# Designing a minibinder against a Sphingomonas PqqD family protein

The target is a PqqD family protein from an unclassified Sphingomonas.

Target sequence: MTITDDMMISQTGNALSTEIDGEAVLIGLETGRYFGLDSIGTEIWRRIEQPCRLDRLCTDLAEAFEGDPAMITAETRAFLALLVERDLARAA

Starting binder: NESNEIDEVLGKYFREVRNPTRKHIKDVIKILVNALKEFKKESNDEKEIKAYKKKLKRLFKKFLEKYKDNFSDEEIEEFFKELDEEFEKILQ

Co-folded model of the target and the binder:
Amino acid sequence: MTITDDMMISQTGNALSTEIDGEAVLIGLETGRYFGLDSIGTEIWRRIEQPCRLDRLCTDLAEAFEGDPAMITAETRAFLALLVERDLARAA
Amino acid sequence: NESNEIDEVLGKYFREVRNPTRKHIKDVIKILVNALKEFKKESNDEKEIKAYKKKLKRLFKKFLEKYKDNFSDEEIEEFFKELDEEFEKILQ
């Protein structure tokens, strides 16, 4: 699925999660699959607890993290696509 | 060792744990305990809270069934006992 800049990204609620030492751990409610996020993934996960525009999310992350904004945007989009594929996030 | 864990690195920031250890099971217990705590904050209906606890316990059972070959019968019994004890602390 291709996500576009004007889409709203949010957690689906199809997983339970908590943070352990600042890193999110997730278990899918229907599948029982266990996922781990590193600190950057955890920050993105927090920011999509409520719906957020993709373009705004990427802009905010580029400002918050050191590095090339284009690379941060590309990596964020790839990560979100994986979350959507796993039914952990939705894009609408 | 990467080959023995059979973890799938899904991308930058994100991995699926396919061969959970005892630590991962304890992390799952923390997820479920937190979920019950949060549900109890929002509900005043004891029947709803107990129904949700049963749902969480069914999720835990499904999760352990997927990975039961990783653990002894005694370890599995200990995991269930630990979950029950933590849930009882919340519901007392």

All structures and effects described here are computed from a structural model, so they are plausible but have not been measured.

1. The first design makes the swaps G11N, E16Q and F63I. Gly11 has no steady contact, Glu16 lies on the target's Phe35 and forms a salt bridge with its Arg33, and Phe63 rests on its Ile27, Gly32 and Tyr34. Predicted affinity decreases sharply, and the starting binder remains the baseline. The model cannot place the complex reliably, so the cause stays open.

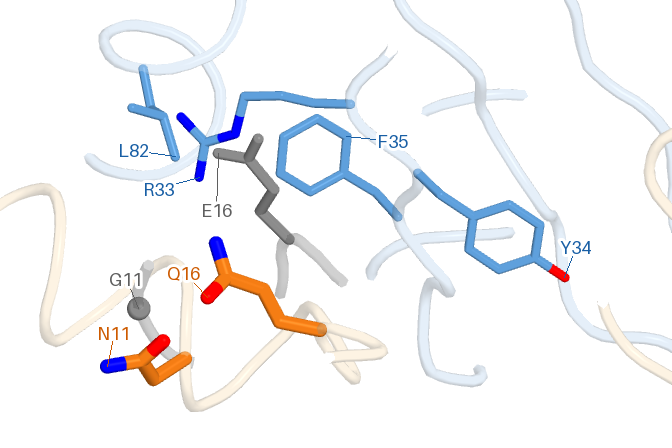
E16Q and G11N near target Arg33, Tyr34, Phe35 and Leu82, with old side chains gray, new ones orange and target residues blue. Each close-up shows one of several predicted models, with close polar atoms joined by dashes; the text counts only contacts that most of the models share.

2. Next come S3Y, K12P and K66A. Ser3 is free of the target, loop residue Lys12 pairs with target Glu75, and Lys66 hydrogen-bonds to the backbone of target Thr31. Predicted affinity increases, and this becomes the baseline. Pro12 sits against target Glu75 and Ala78, Ala66 only grazes the surface, and Tyr3 touches nothing consistently. Proline may stiffen the loop enough to outweigh the lost salt bridge.

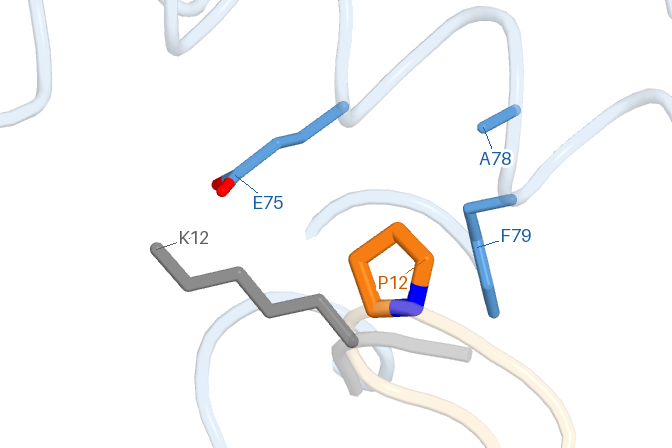
K12P beside target Glu75, Ala78 and Phe79.

3. D27P and L59D alter the binder's second and third helices. Asp27 contacts target Ile20 and hydrogen-bonds to target Tyr34, while Leu59 covers target Leu16, Ile27 and Leu29. Predicted affinity is essentially unchanged, and the baseline stays. Pro27 lies on target Ile20 and Val25, and Asp59 keeps only Leu29. New hydrogen bonds from binder His24, Lys30 and Tyr67 may offset the losses.

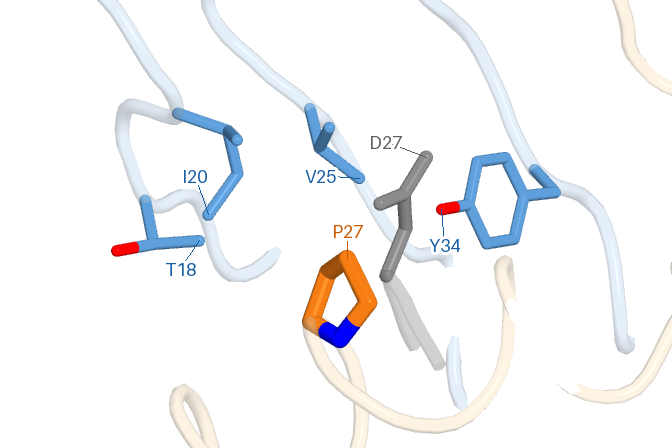
D27P with target Thr18, Ile20, Val25 and Tyr34.

4. This design combines I31S, N34H and L56E. Ile31, on the second helix, nestles among target Leu16 to Thr18 and Val25 to Ile27; Asn34 and Leu56 just brush that patch. Predicted affinity decreases steeply, so the swaps are dropped. Ser31 reaches only target Thr18, His34 remains marginal and Glu56 makes no steady contact. Serine is probably too small and polar for this largely hydrophobic site.

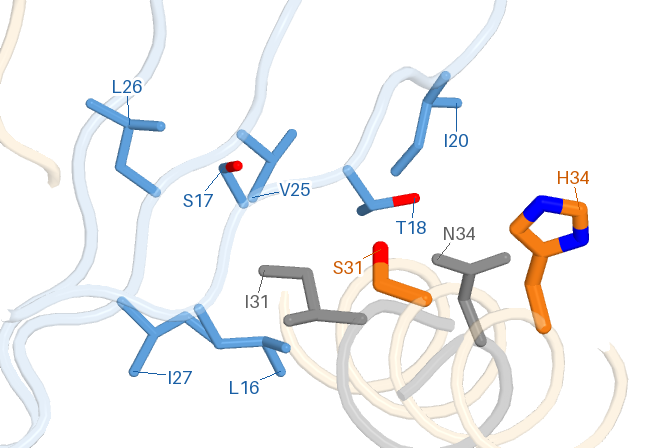
I31S and N34H with target Leu16 to Thr18, Ile20 and Val25 to Ile27.

5. L10M, I31Q and L56Q replace the same isoleucine, along with leucines that skim target Leu82 and Arg86 (Leu10) and Leu16 (Leu56). The result is a large decrease in predicted affinity, and the baseline holds. Gln31 hydrogen-bonds to target Thr18 but abandons the rest of the patch, while Met10 and Gln56 offer little. As with serine, binder Asp27 loses target Tyr34, suggesting that Ile31 helps seat the whole helix.

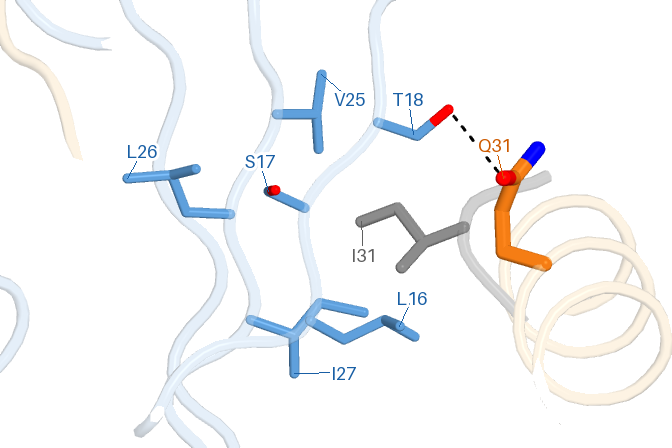
I31Q against target Leu16 to Thr18 and Val25 to Ile27.

6. Here the swaps are Y13T, R15F and I31Y. Tyr13 lies among target Ile40, Gly41, Ile44 and Phe79, hydrogen-bonding to Glu75 and, through its backbone, to Asp38. Arg15 pairs backbones with target Gly36, and Ile31 fills its hydrophobic patch. Predicted affinity decreases drastically, and nothing is kept. No dependable pose emerges, perhaps because two well-packed side chains change together.

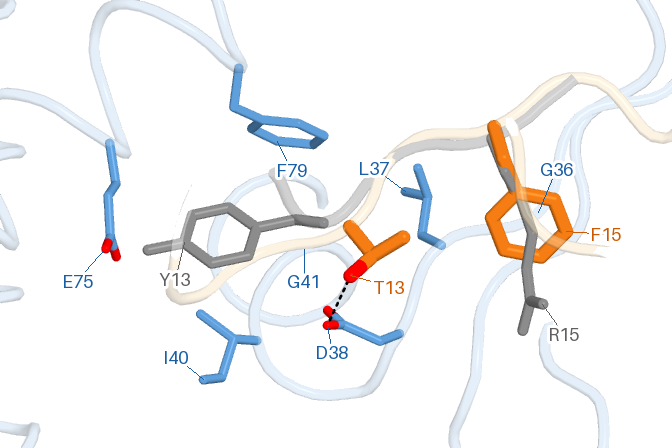
Y13T and R15F near target Gly36 to Asp38, Ile40, Gly41, Glu75 and Phe79.

7. In L10F, R18K and H24W, the outgoing Leu10 grazes target Leu82 and Arg86, Arg18 grazes target Arg33, and His24 leans on target Tyr34. A large decrease in predicted affinity follows, leaving the baseline in place. Phe10 and Lys18 make no steady contact, Trp24 still meets Tyr34, and binder Lys62 and Tyr67 lose hydrogen bonds. The bulkier rings may disturb the fit, but the contacts do not fully explain the drop.

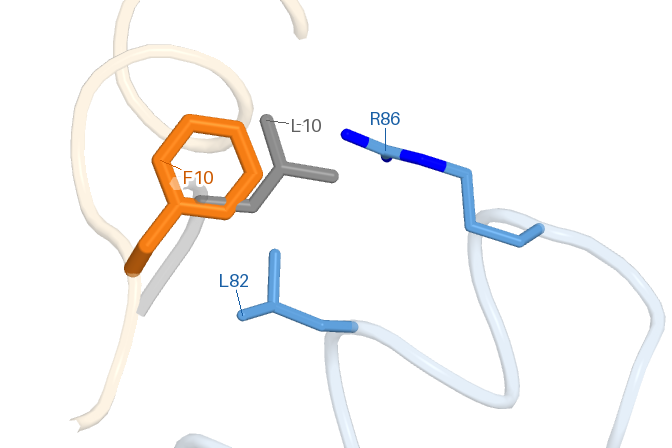
L10F near target Leu82 and Arg86.

8. Y13Q, L32G and F63H replace the pocket-filling tyrosine, a leucine at the edge of target Leu16, and the phenylalanine on target Ile27 and Gly32. Predicted affinity decreases heavily, and the design is set aside. Gln13 holds only target Asp38, vacating the pocket, although His63 keeps its neighbours and adds a hydrogen bond to Gly32. The empty pocket is a likely cost, and glycine may also destabilize the second helix.

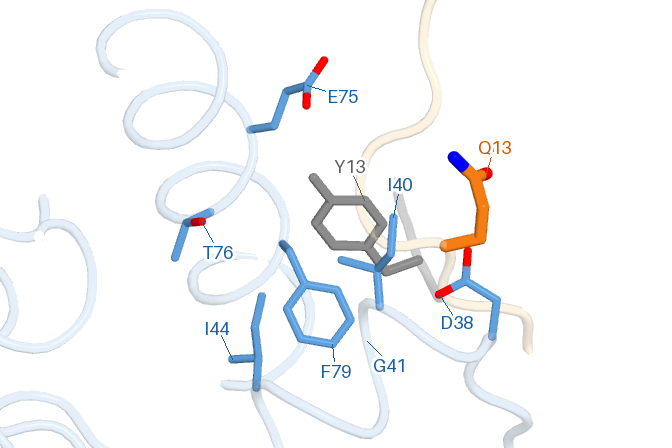
Y13Q with target Asp38, Ile40, Gly41, Ile44, Glu75 and Phe79.

9. Y13I joins V17S and L59M. Tyr13 occupies its pocket, Val17 pairs backbones with target Tyr34 and packs against it, and Leu59 covers target Leu16, Ile27 and Leu29. Predicted affinity decreases sharply, so the baseline stands. The pose is too uncertain to read, though isoleucine, like threonine, branches near the backbone and may lack tyrosine's reach.

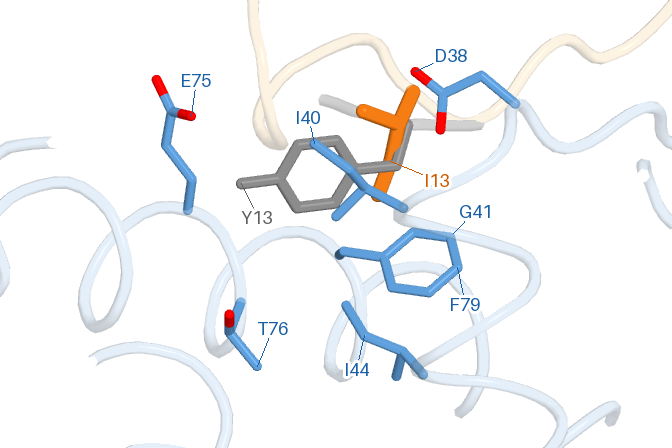
Y13I with target Asp38, Ile40, Gly41, Ile44, Glu75 and Phe79.

10. P12K and A66K restore two original lysines, removing the proline on target Glu75 and Ala78 and the alanine beside target Thr31. Predicted affinity decreases, and both swaps are discarded. Lys66 regains its hydrogen bond to Thr31, but Lys12 merely brushes target Asp38 and forms no salt bridge. Since Tyr3 is still present, the gain in design 2 probably owes something to Pro12, Ala66 or both.

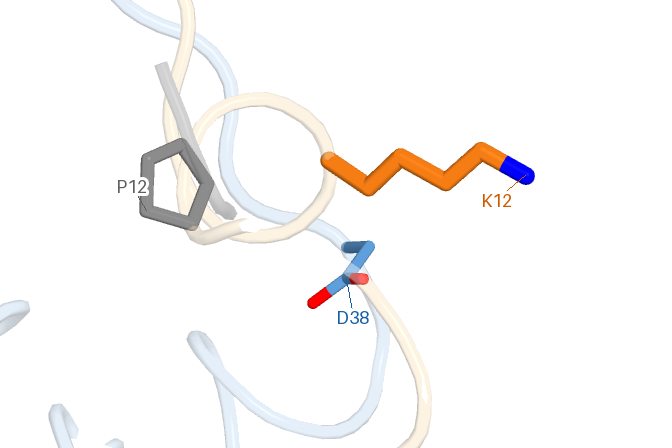
P12K near target Asp38, with the old binder superposed on the new pose.

11. L10N and D27N put amides in place of the leucine skimming target Leu82 and Arg86 and the aspartate on target Ile20 and Tyr34. There is no appreciable change in predicted affinity, and the baseline is retained. Asn10 has no steady partner, while Asn27 reproduces the aspartate's contacts, hydrogen bond included. Position 27 apparently does not need a negative charge.

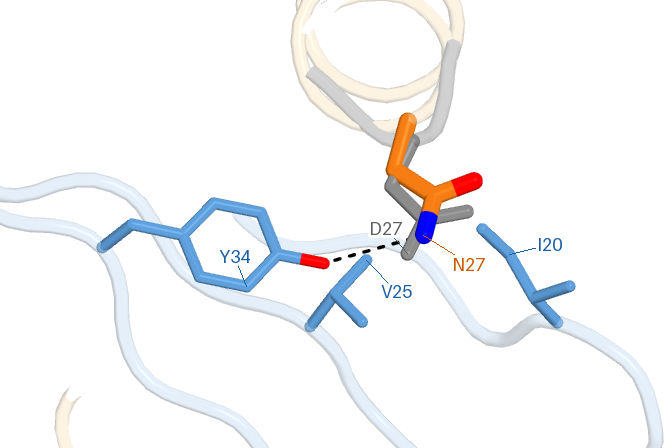
D27N beside target Ile20, Val25 and Tyr34.

12. F14M and R15Y change neighbours on the binder strand that pairs with the target. Phe14 sits among target Phe35, Leu37, Phe79, Leu83, Arg86 and Leu88, and Arg15 lies on target Gly36. Predicted affinity increases, giving a new baseline. Met14 keeps the hydrophobic core of that site, trading Arg86 and Leu88 for Leu82, and Tyr15 preserves the backbone bond. Flexible methionine may fit more easily, or the ring may cover the glycine better; the design cannot separate the two.

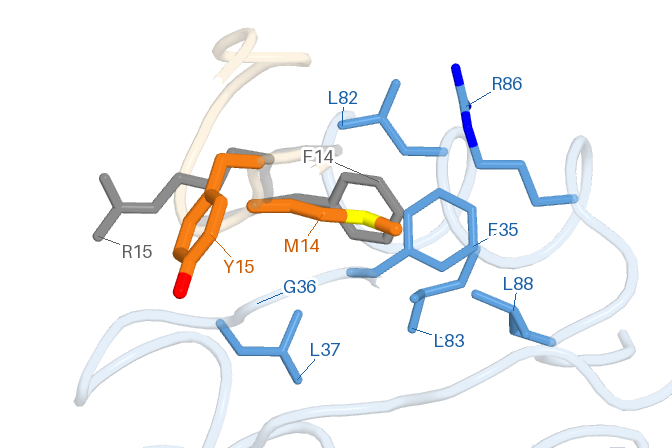
F14M and R15Y with target Phe35 to Leu37, Leu82, Leu83, Arg86 and Leu88.

13. G11E and Y13G exchange a glycine that just touches target Leu82 and the tyrosine between target Ile40 and Phe79. Predicted affinity decreases, and neither is kept. Glu11 packs against Leu82 and forms a salt bridge with target Arg86, but Gly13 retains only the backbone bond to target Asp38. The new ion pair may partly repay the empty pocket. This milder loss also suggests that companion swaps contributed to the earlier Tyr13 results.

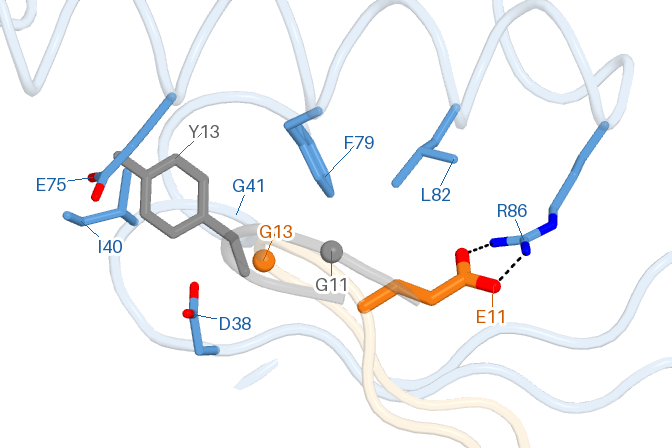
Y13G and G11E with target Asp38, Ile40, Gly41, Glu75, Phe79, Leu82 and Arg86.

14. The swaps are now E2K, L10V and V17A. Glu2 has no steady contact, Leu10 in this baseline rests on target Phe35, Leu82 and Arg86, and Val17 pairs with target Tyr34. Predicted affinity increases, and all three are carried forward. Lys2 stays free, Val10 makes only light contact and Ala17 maintains the pairing. Binder Glu16 switches its salt bridge from target Arg33 to Arg86, and binder Arg18 no longer crowds the like-charged Arg33. Smaller side chains may let the strand settle more comfortably.

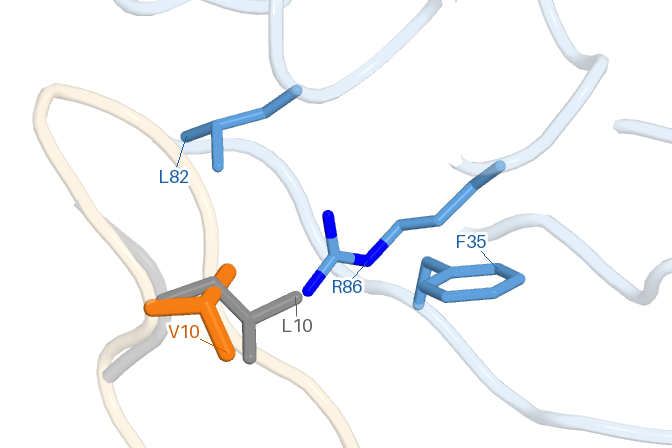
L10V near target Phe35, Leu82 and Arg86.

15. V10R and D27A replace the valine near target Leu82 and Arg86 and the aspartate touching target Ile20, Val25 and Tyr34. Predicted affinity decreases, so the baseline remains. Arg10 finds no partner and may be repelled by Arg86. Ala27 touches only Tyr34, without a hydrogen bond. Proline lacked that bond too and was tolerated, so losing Ile20, which both proline and asparagine retained, may matter more.

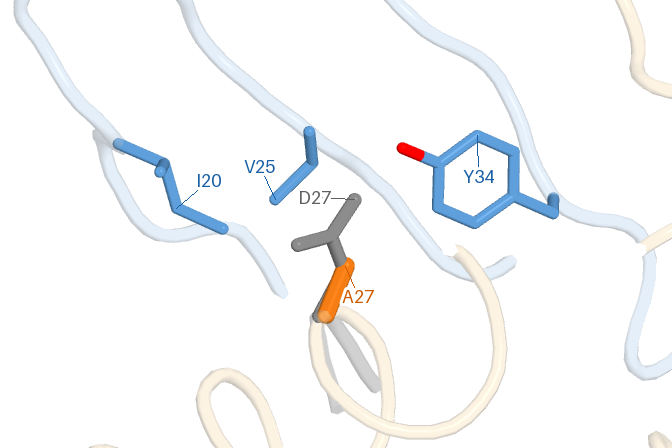
D27A beside target Ile20, Val25 and Tyr34.

16. M14T, A17Y and H24A replace the methionine among target Phe35, Leu37, Phe79 and Leu83, and two residues on target Tyr34. Predicted affinity decreases greatly, and the swaps are dropped. Thr14 reaches only target Phe79 and Leu82. Tyr17 and Ala24 still touch Tyr34, but position 17 loses its backbone bond. An underfilled pocket and disrupted strand pairing are both plausible causes.

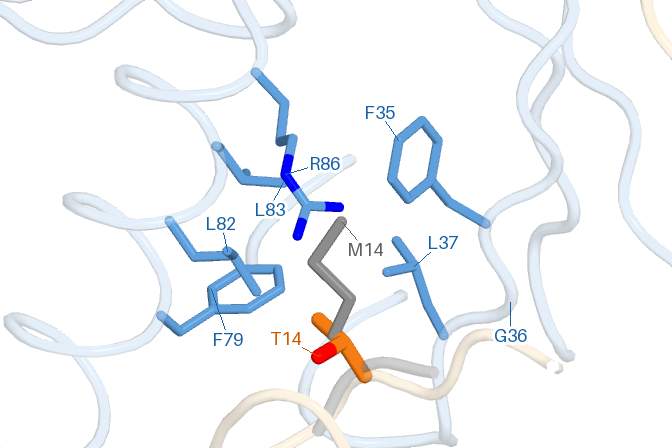
M14T with target Phe35 to Leu37, Phe79, Leu82, Leu83 and Arg86.

Design 14 is the best overall, carrying E2K, S3Y, L10V, K12P, F14M, R15Y, V17A and K66A. Its modelled interface is confident, and its predicted affinity is far above that of the starting binder.

Final binder: NKYNEIDEVVGPYMYEARNPTRKHIKDVIKILVNALKEFKKESNDEKEIKAYKKKLKRLFKKFLEAYKDNFSDEEIEEFFKELDEEFEKILQ

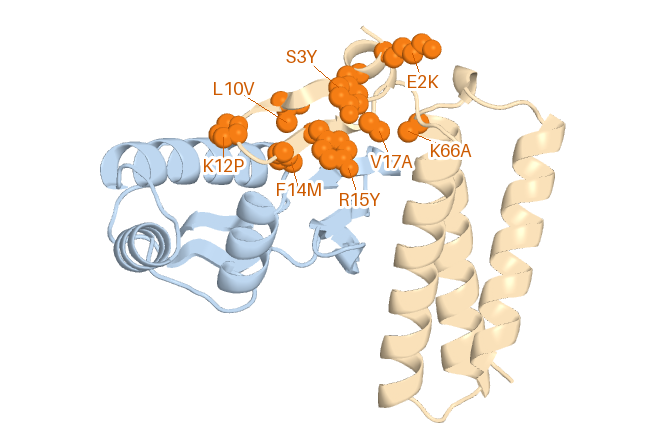
The final complex, with the target pale blue, the binder pale orange and side chains that differ from the start as orange spheres.

The predictions favor a binder whose positions 13, 15 and 17 pair backbones with target Asp38, Gly36 and Tyr34. Along that stretch, they favor tyrosine at 13 for the pocket by target Ile40 and Phe79, and a sizeable hydrophobic side chain such as methionine at 14. Proline at 12, tyrosine at 15 and alanine at 17 accompany gains, though none is tested alone, and binder Glu16 can pair with a target arginine.

On the binder's helices, the model prefers isoleucine at 31 for the patch around target Leu16, Val25 and Ile27, with Leu59 and Phe63 packing alongside. Position 27 seems to need contact with target Ile20 more than a charge. The swaps to avoid, on these predictions, are those that empty the pockets at 13 and 14, put a polar residue at 31, or add bulk at 17. New polar contacts do not appear to make up fully for lost hydrophobic packing at these sites.